The surface that the binder covers on the putative peptidyl-tRNA hydrolase PTRHD1 of Culicidae (mosquitoes) runs along a helix, through the loop that follows it and onto neighbouring strands, with a further helical segment at its edge. The binder is an antibody Fv of one heavy and one light variable domain, each numbered sequentially rather than by an antibody convention.

Target sequence: MAAKLYMYIIVNGEIAKTWPKGALIAQCCHAVACTFHLYGSDSEYSEYFNDLDNMHKVVLEAPDATKLLGLGEALQQGDIKHKVWIEQPENIPTCIAVKPYRKEVVQKYVKKFKLLS

Starting binder: VH: DVQLQESGPSLVKPSQTLSLTCSVTGDSITDYQWSWIRKFPGNRLEYMGYVNYDGSTYYNPSLKSRISITRDTSKNQYYLDLNSVTTEDTATYYCANMAQGYWGQGTLVTVSA VL: DIVLTQSPATLSVTPGNSVSLSCRASQSVGFRLHWYQQKSHESPRLLIKATIVRESGIPSRFSGSGSGTDFTLSINSVETEDFGMYFCQQTQQLPYTFGGGTKLEIK

The two are predicted to dock like this:
Amino acid sequence: MAAKLYMYIIVNGEIAKTWPKGALIAQCCHAVACTFHLYGSDSEYSEYFNDLDNMHKVVLEAPDATKLLGLGEALQQGDIKHKVWIEQPENIPTCIAVKPYRKEVVQKYVKKFKLLS
Amino acid sequence: DVQLQESGPSLVKPSQTLSLTCSVTGDSITDYQWSWIRKFPGNRLEYMGYVNYDGSTYYNPSLKSRISITRDTSKNQYYLDLNSVTTEDTATYYCANMAQGYWGQGTLVTVSA
Amino acid sequence: DIVLTQSPATLSVTPGNSVSLSCRASQSVGFRLHWYQQKSHESPRLLIKATIVRESGIPSRFSGSGSGTDFTLSINSVETEDFGMYFCQQTQQLPYTFGGGTKLEIK
């Protein structure tokens, strides 16, 4: 059987500490919905949705907006499909959602970030 | 430390194929994305294309019919072939991992009869 | 292709003064705008990535700002080693593109 697909979500740690929980969750929802809109025709999404009860996600924390933007650029230039969510009107990078991939494809980019707790 | 080094001929005749090698140390070319960029006389930079971690490639459409980027993972090298060159292809050619900020020193290739 | 227009083409400055270099994109690139320095006979050196992220080893007198289509590289108190070419680059969409450059020279 093929290895499982995961969506990585990386949150701006400064907003994770300072924003209400509902606002933080909405940011992640925005980014996830956007990645599906942009890349939902990719075969990984078809496979990811084959088992709707087991759509695995890993939620990580980047220290601040600078580290989050740096990660977004590394993903972009590695052709790792993702969305960096910029919250308006504040113009704040809040999170990144990565398209479903096998873990080993994305893990090298995110290995320095810890689980959001 | 990651290092990239271009090698190949410095002079190529028109209509021939320009072939360059990028030797990578300190990282595996099966990770990240590995690019070719060139700088023309007059300081114009052009992104030529890449080979990705999985071996997939992208070529700038302006070069698509003439460019090929390949790799040899056992040597940790990737290559540029540019066919049917003209004097307009005279440039300094760089290999790079731009996401990590690593660039080779560049190699000037002159196309002349 | 996304066209990046840098201005001015040449900027003459007395060391110690501050300058701003402009890069304008033909369409939005979000925050995916990067700044390089290139001195004679050297490879490009990444200064700032993703508009604001200063690379390791880059002096704090370099800073980036902007978003969307209008971007600025600022150099506070220019030093003699700062003279050379400066290029902006976008990675929002392929092919990635570079600006035409700004030459920073001694007045």

Every complex described here is modelled, and every binding outcome is a prediction rather than a measurement.

In the starting complex, light R32 forms a salt bridge with target E73, packs against target Q76, and hydrogen-bonds to target H82 and the backbone of target G72. Light F31, A50 and I52 gather around target L69. Heavy Q33, M98 and A99 meet target Q77, while heavy D31 and Y32 reach target K108 and Y109, respectively. Each trial makes replacements in the parent sequence, the best design so far, and is judged against it.

## Trial 1: heavy Q100→R

The heavy Q100→R variant's predicted engagement with the target remains steady. Neither glutamine nor arginine keeps a lasting contact from this CDR-H3 position, so the added charge appears to find no partner. The replacement is not kept.

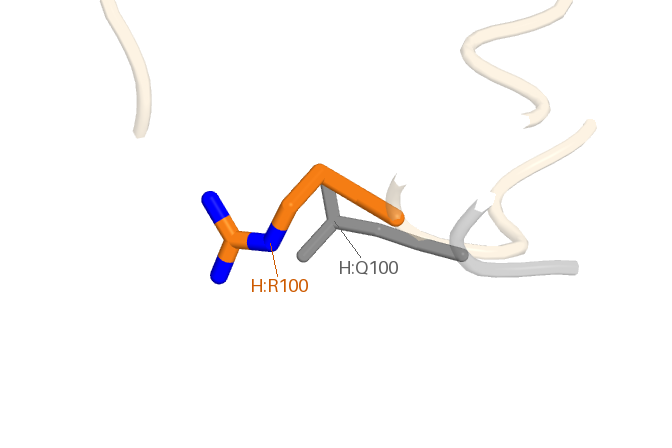
Heavy Q100→R, with the old side chain gray and the new one orange; target residues, blue in close-ups, are too distant to be drawn here. These views use one predicted model apiece and draw its polar contacts as dashes; the text goes by what most predictions agree on, which may be fewer bonds.

## Trial 2: heavy Q33→Y and light R32→I

Binding after heavy Q33→Y and light R32→I is predicted to be greatly reduced. In the parent sequence, heavy Q33 of CDR-H1 lies against target Q77 and hydrogen-bonds to its backbone, while light R32 of CDR-L1 pairs with target E73. The variant cannot be placed reliably, so its contacts are unknown. Isoleucine lacks the arginine's polar groups and tyrosine is bulkier than glutamine, so either could be responsible. Both are dropped.

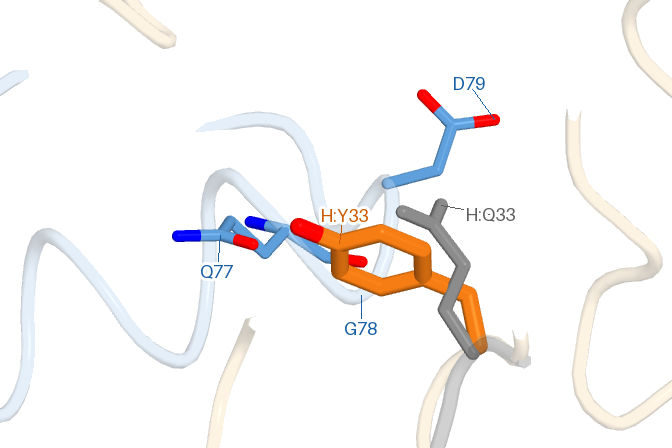
Heavy Q33→Y beside target Q77, G78 and D79, with the variant laid onto the parent's pose.

## Trial 3: heavy Y32→I and light F31→Q

Following heavy Y32→I and light F31→Q, the binder is expected to bind more weakly. Heavy Y32 rests on target Y109, and light F31 covers target L69, I86 and N91. No dependable arrangement emerges for the variant. Lost aromatic packing is a plausible cause, although it cannot be assigned to either ring, and the parent sequence stands.

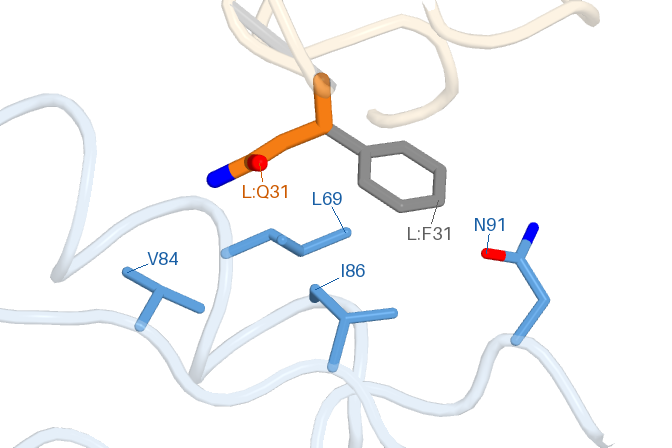
Light F31→Q near target L69, V84, I86 and N91, with the variant superposed on the parent's pose.

## Trial 4: light T91→E

Modelled binding with light T91→E worsens. This CDR-L3 threonine hydrogen-bonds to target E73, bonds through its own backbone to target Q76, and touches target Q77. The variant's placement is uncertain, but a longer, negatively charged side chain would probably be repelled by target E73. Threonine stays.

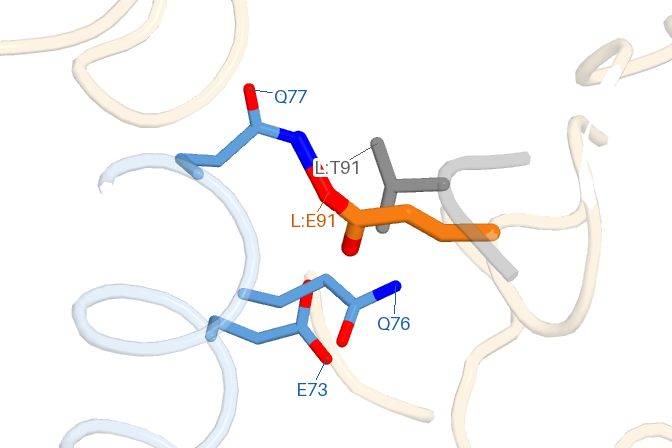
Light T91→E with target E73, Q76 and Q77.

## Trial 5: heavy D31→L and A99→G

Carrying heavy D31→L and A99→G, the binder is predicted to attach with about equal firmness. Leucine gives up the aspartate's salt bridge and only grazes target K108. Glycine exchanges the alanine's packing for a hydrogen bond from its own backbone to target Q77. Light F31 gains target P93, but heavy Y32, Q33 and Y53 lose their packing against target Y109, Q77 and I80, respectively. The replacements may each be neutral or may cancel, and the pair is not adopted.

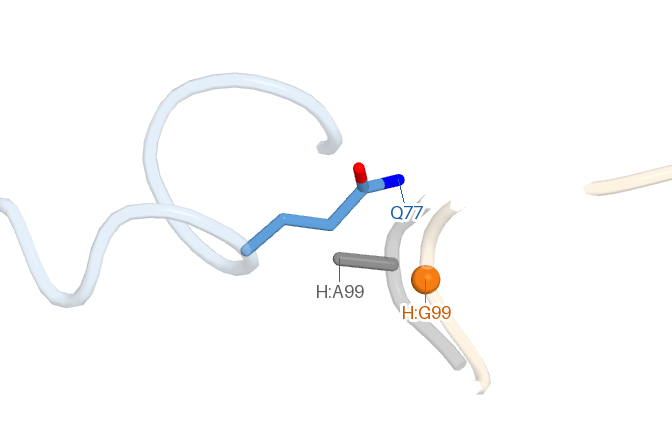
Heavy A99→G beside target Q77, with the parent laid onto the new pose.

## Trial 6: light R32→N

If light R32→N is applied, computed binding goes down sharply. The variant has no well-defined position on the target. Asparagine is polar but short and neutral, so it presumably cannot pair with the charge of target E73 or span the distance to target G72 and H82. This lone replacement shows that the arginine itself matters to the prediction, and it is retained.

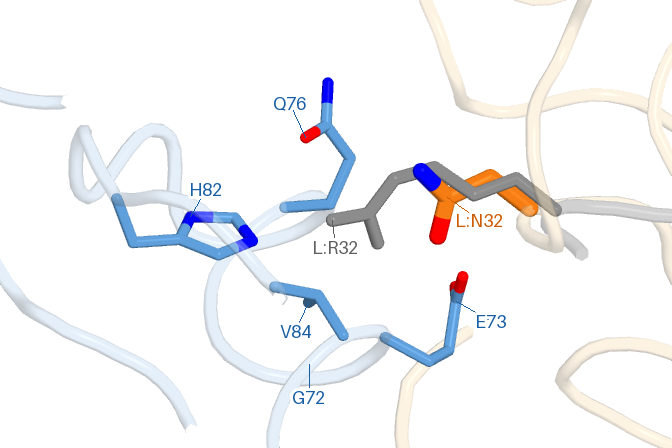
Light R32→N among target G72, E73, Q76, H82 and V84.

## Trial 7: heavy D31→E

The heavy D31→E variant's engagement with the target is expected to remain steady. Glutamate preserves the negative charge but makes only glancing contact with target K108, which suggests that a fixed salt bridge at this edge is dispensable. The parent sequence is unchanged.

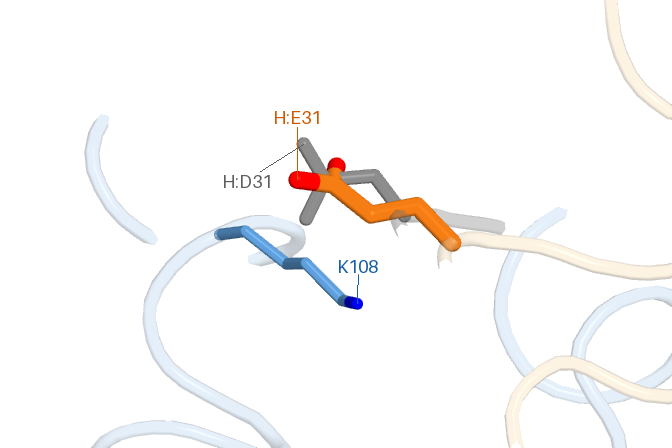
Heavy D31→E next to target K108.

## Trial 8: heavy A99→G

Predicted binding after heavy A99→G alone is improved. Alanine packs against target Q77, whereas glycine hardly reaches it, so the contacts do not explain the gain. Removing the methyl group may let CDR-H3 settle more comfortably. The result also suggests that heavy D31→L offset this benefit in trial 5. Heavy G99 enters the parent sequence.

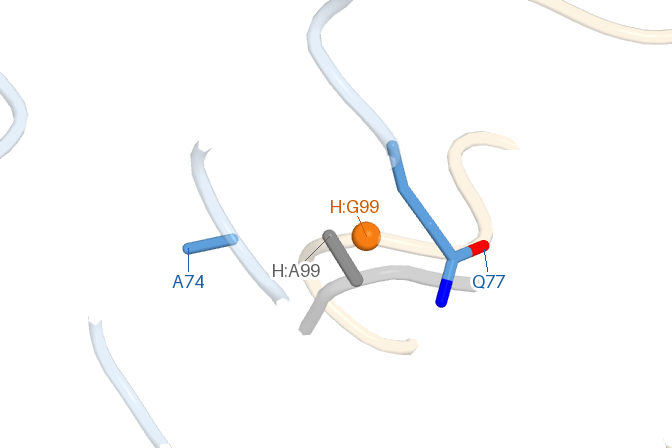
Heavy A99→G with target A74 and Q77.

## Trial 9: light R32→Y and L94→K

Following light R32→Y and L94→K, the modelled binder holds the target more weakly. Tyrosine lies against target E73 and Q76 and still hydrogen-bonds to target H82, but the salt bridge and the bond to the target G72 backbone disappear. In CDR-L3, where leucine had no stable contact, lysine forms a salt bridge with target D79. Heavy Y50 also bonds to that aspartate as heavy N52 loses its packing there. These gains apparently fail to make up for the arginine, and neither replacement is kept.

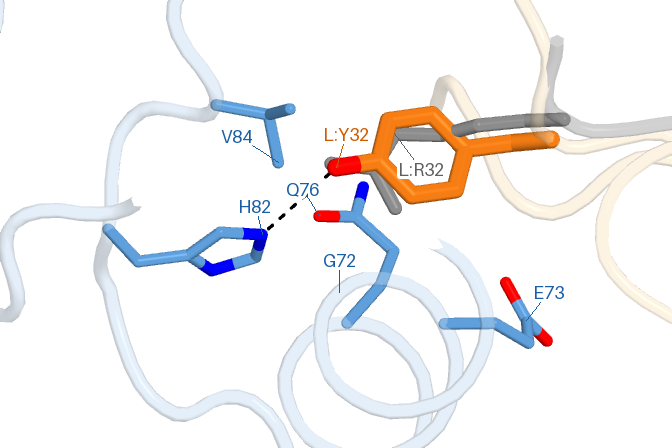
Light R32→Y among target G72, E73, Q76, H82 and V84.

## Trial 10: heavy Q33→L and Y53→K

Computed binding with heavy Q33→L and Y53→K improves. Leucine only brushes target Q76 and Q77, where glutamine packed against the latter. In CDR-H2, the tyrosine's contact with target I80 and V105 gives way to a hydrogen bond from lysine to the backbone of target G78. Heavy Y32 shifts from target Y109 to Q77, light F31 reaches target P93, and light R32 adds a bond to target Q76, although light H34 loses its bond to target E73.

A flexible donor may suit the backbone carbonyls of the target loop, but the two replacements cannot be credited separately. Both are carried forward.

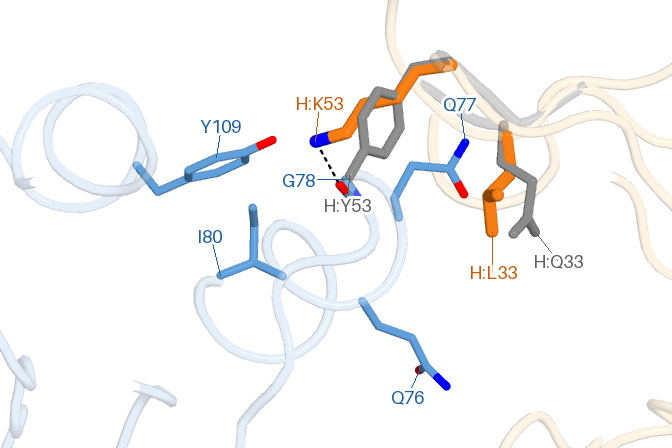
Heavy Y53→K and Q33→L near target Q76, Q77, G78, I80 and Y109, with the parent laid onto the new pose.

## Trial 11: light Q92→E

Carrying light Q92→E, the binder is expected to attach about as firmly as before. Neither side chain engages the target consistently, which may explain why an acid is tolerated here but not at neighbouring light position 91. The parent sequence keeps glutamine.

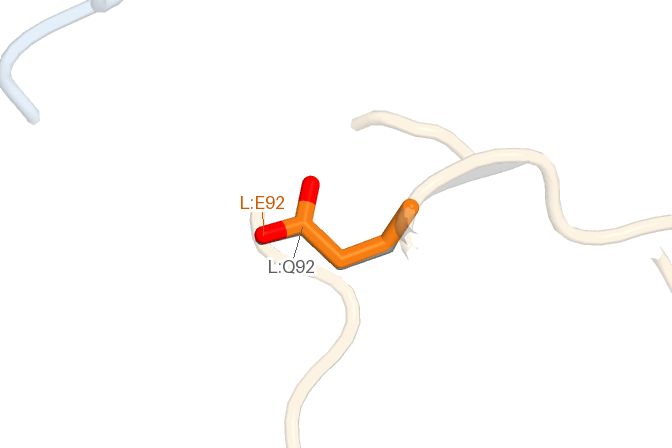
Light Q92→E, with no target residue near enough to be drawn.

## Trial 12: heavy N97→T and light R32→V

If heavy N97→T and light R32→V are applied, predicted binding falls steeply. Heavy position 97 makes only marginal contact with target Q77 in either form. Valine loses the arginine's salt bridge and hydrogen bonds and scarcely meets target E73 and Q76. Given trial 6, the light-chain replacement is the likelier cause. Both are discarded.

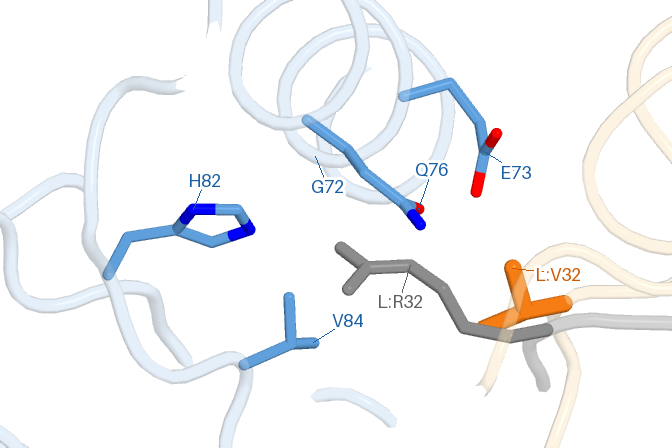
Light R32→V among target G72, E73, Q76, H82 and V84.

## Trial 13: heavy D31→E and G99→E

With heavy D31→E and G99→E, the variant's modelled engagement stays level. Heavy E31 bonds through its backbone to target K108, where the aspartate now has no persistent contact. Heavy E99 packs against target Q77 and Y109, extending well beyond the glycine. Light H34 regains its bond to target E73, but light R32 loses its bond to target Q76 and heavy Y32 leaves target Q77. Gains and losses seem to balance, and the parent sequence stands.

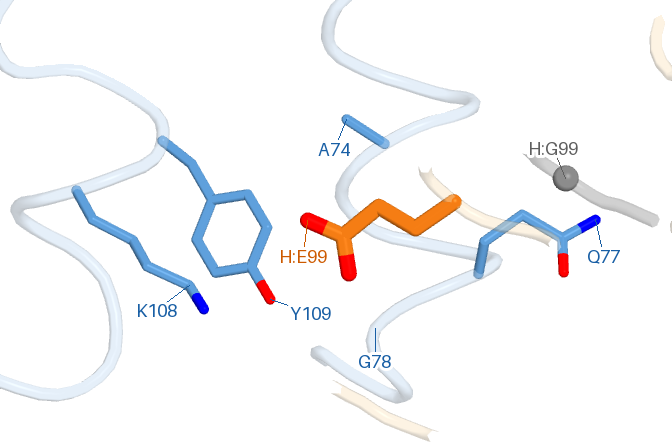
Heavy G99→E with target A74, Q77, G78, K108 and Y109.

## Trial 14: heavy G99→I and light R32→F

Binding after heavy G99→I and light R32→F is computed to be much reduced. No trustworthy complex is obtained. Phenylalanine offers neither the arginine's charge for target E73 nor a polar group for target H82, and isoleucine may crowd CDR-H3 near target Q77. Their shares in the loss are unresolved, and neither is retained.

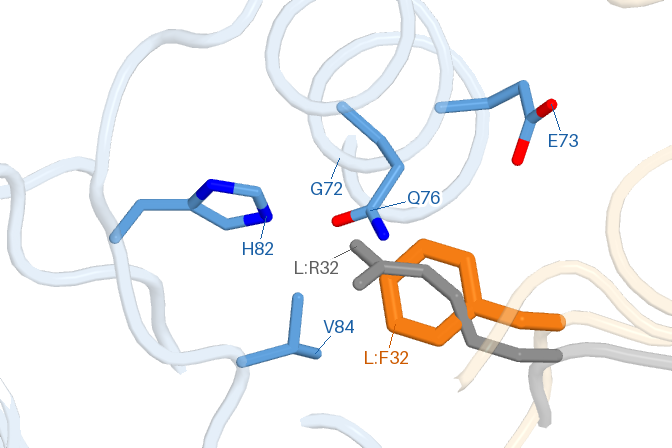
Light R32→F among target G72, E73, Q76, H82 and V84.

## Trial 15: heavy S56→G and Q100→R

Following heavy S56→G and Q100→R, the binder is predicted to bind more strongly. Heavy position 56, in CDR-H2, has no sustained contact before or after, whereas heavy R100 now packs against target Q77. Heavy L33 gains contact with target D79, heavy K53 bonds to that residue's backbone, and light V53 reaches target G70.

Because heavy Q100→R was neutral in trial 1, the gain may reflect the altered parent sequence, added loop freedom from the glycine, or both. The pair is carried forward.

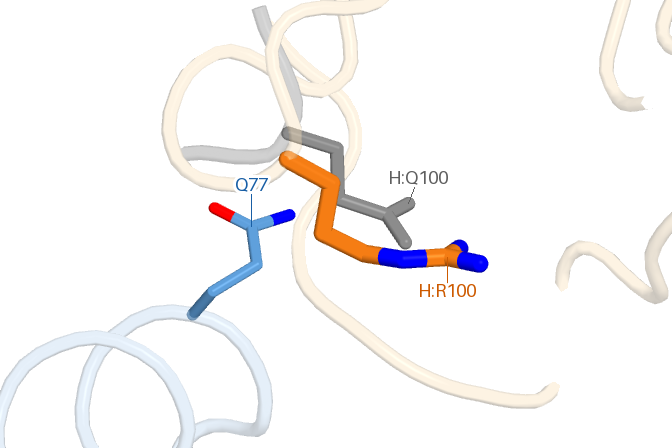
Heavy Q100→R beside target Q77.

## Trial 16: heavy K53→L and G99→E

Expected binding with heavy K53→L and G99→E worsens greatly. Leucine loses the lysine's bond to the target D79 backbone and merely skims target G78. Glutamate gives up the glycine's backbone bond to target Q77, instead packing against target Q77 and Y109 and bonding to target Y109 and the target G78 backbone. Heavy L33 also loses its backbone-to-backbone bond with target Q77.

Disrupted backbone bonding may outweigh the new contacts. Heavy E99 was tolerated in trial 13, which casts suspicion on the leucine, but that background was different. The parent sequence is kept.

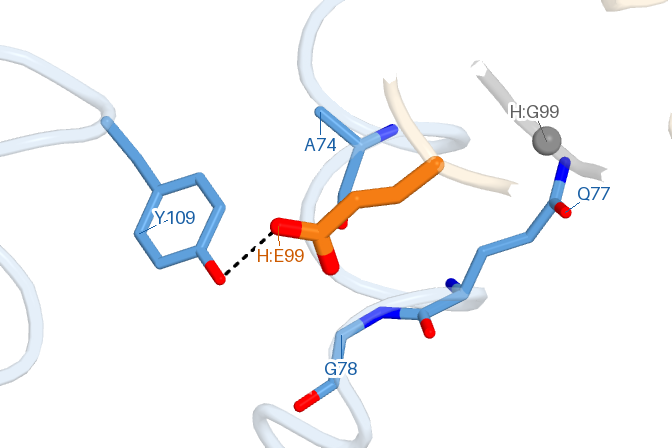
Heavy G99→E with target A74, Q77, G78 and Y109.

## Trial 17: heavy N52→Q

Carrying heavy N52→Q, the binder is predicted to attach less firmly. Asparagine hydrogen-bonds to target D79, which glutamine only just touches, and adjacent heavy K53 loses its bond to the same residue's backbone. Since the amide is conserved, the extra methylene probably upsets the fit of CDR-H2. Asparagine stays.

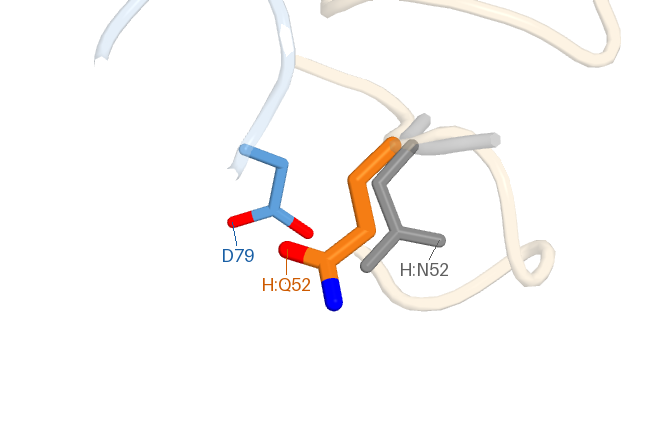
Heavy N52→Q next to target D79.

## The resulting design and the target's preferences

The best design is that of trial 15, which is predicted to bind far better than the start. It carries heavy Q33→L, Y53→K, S56→G, A99→G and Q100→R, with an unchanged light chain.

Final binder: VH: DVQLQESGPSLVKPSQTLSLTCSVTGDSITDYLWSWIRKFPGNRLEYMGYVNKDGGTYYNPSLKSRISITRDTSKNQYYLDLNSVTTEDTATYYCANMGRGYWGQGTLVTVSA VL: DIVLTQSPATLSVTPGNSVSLSCRASQSVGFRLHWYQQKSHESPRLLIKATIVRESGIPSRFSGSGSGTDFTLSINSVETEDFGMYFCQQTQQLPYTFGGGTKLEIK

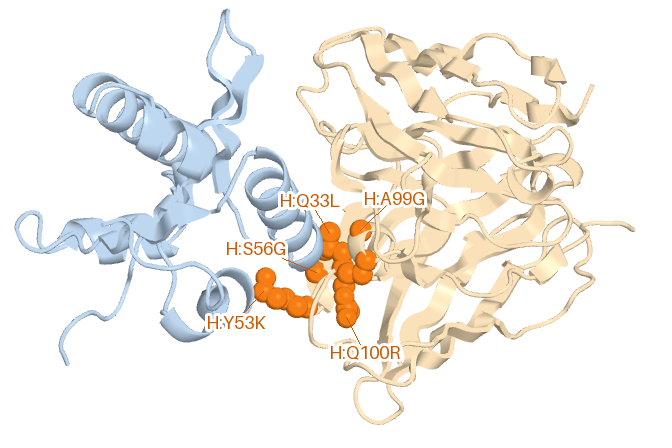
The whole final complex, with the target pale blue, the binder pale orange and the side chains that differ from the start as orange spheres.

The predictions most consistently favor arginine at light position 32, where a long, positively charged donor can join target G72, E73, Q76 and H82. Every variant lacking it fares worse, although only asparagine is tested alone. They also favor threonine over an acid at light position 91, next to target E73. An aromatic ring at light position 31 appears to suit target L69, I86 and P93, though its only test is a paired one.

On the heavy chain, the predictions favor close hydrogen bonding along target Q77 to D79, with glycine rather than alanine at position 99 and the short amide of asparagine at position 52. Heavy L33 with the donor K53, and heavy G56 with R100, are supported as pairs. Heavy position 31 accepts either acid, and light position 92 tolerates glutamate. The changes to avoid are removing the light-chain arginine at position 32, placing negative charge beside target E73, lengthening heavy N52, and trading backbone hydrogen bonds around the target loop for additional side-chain packing.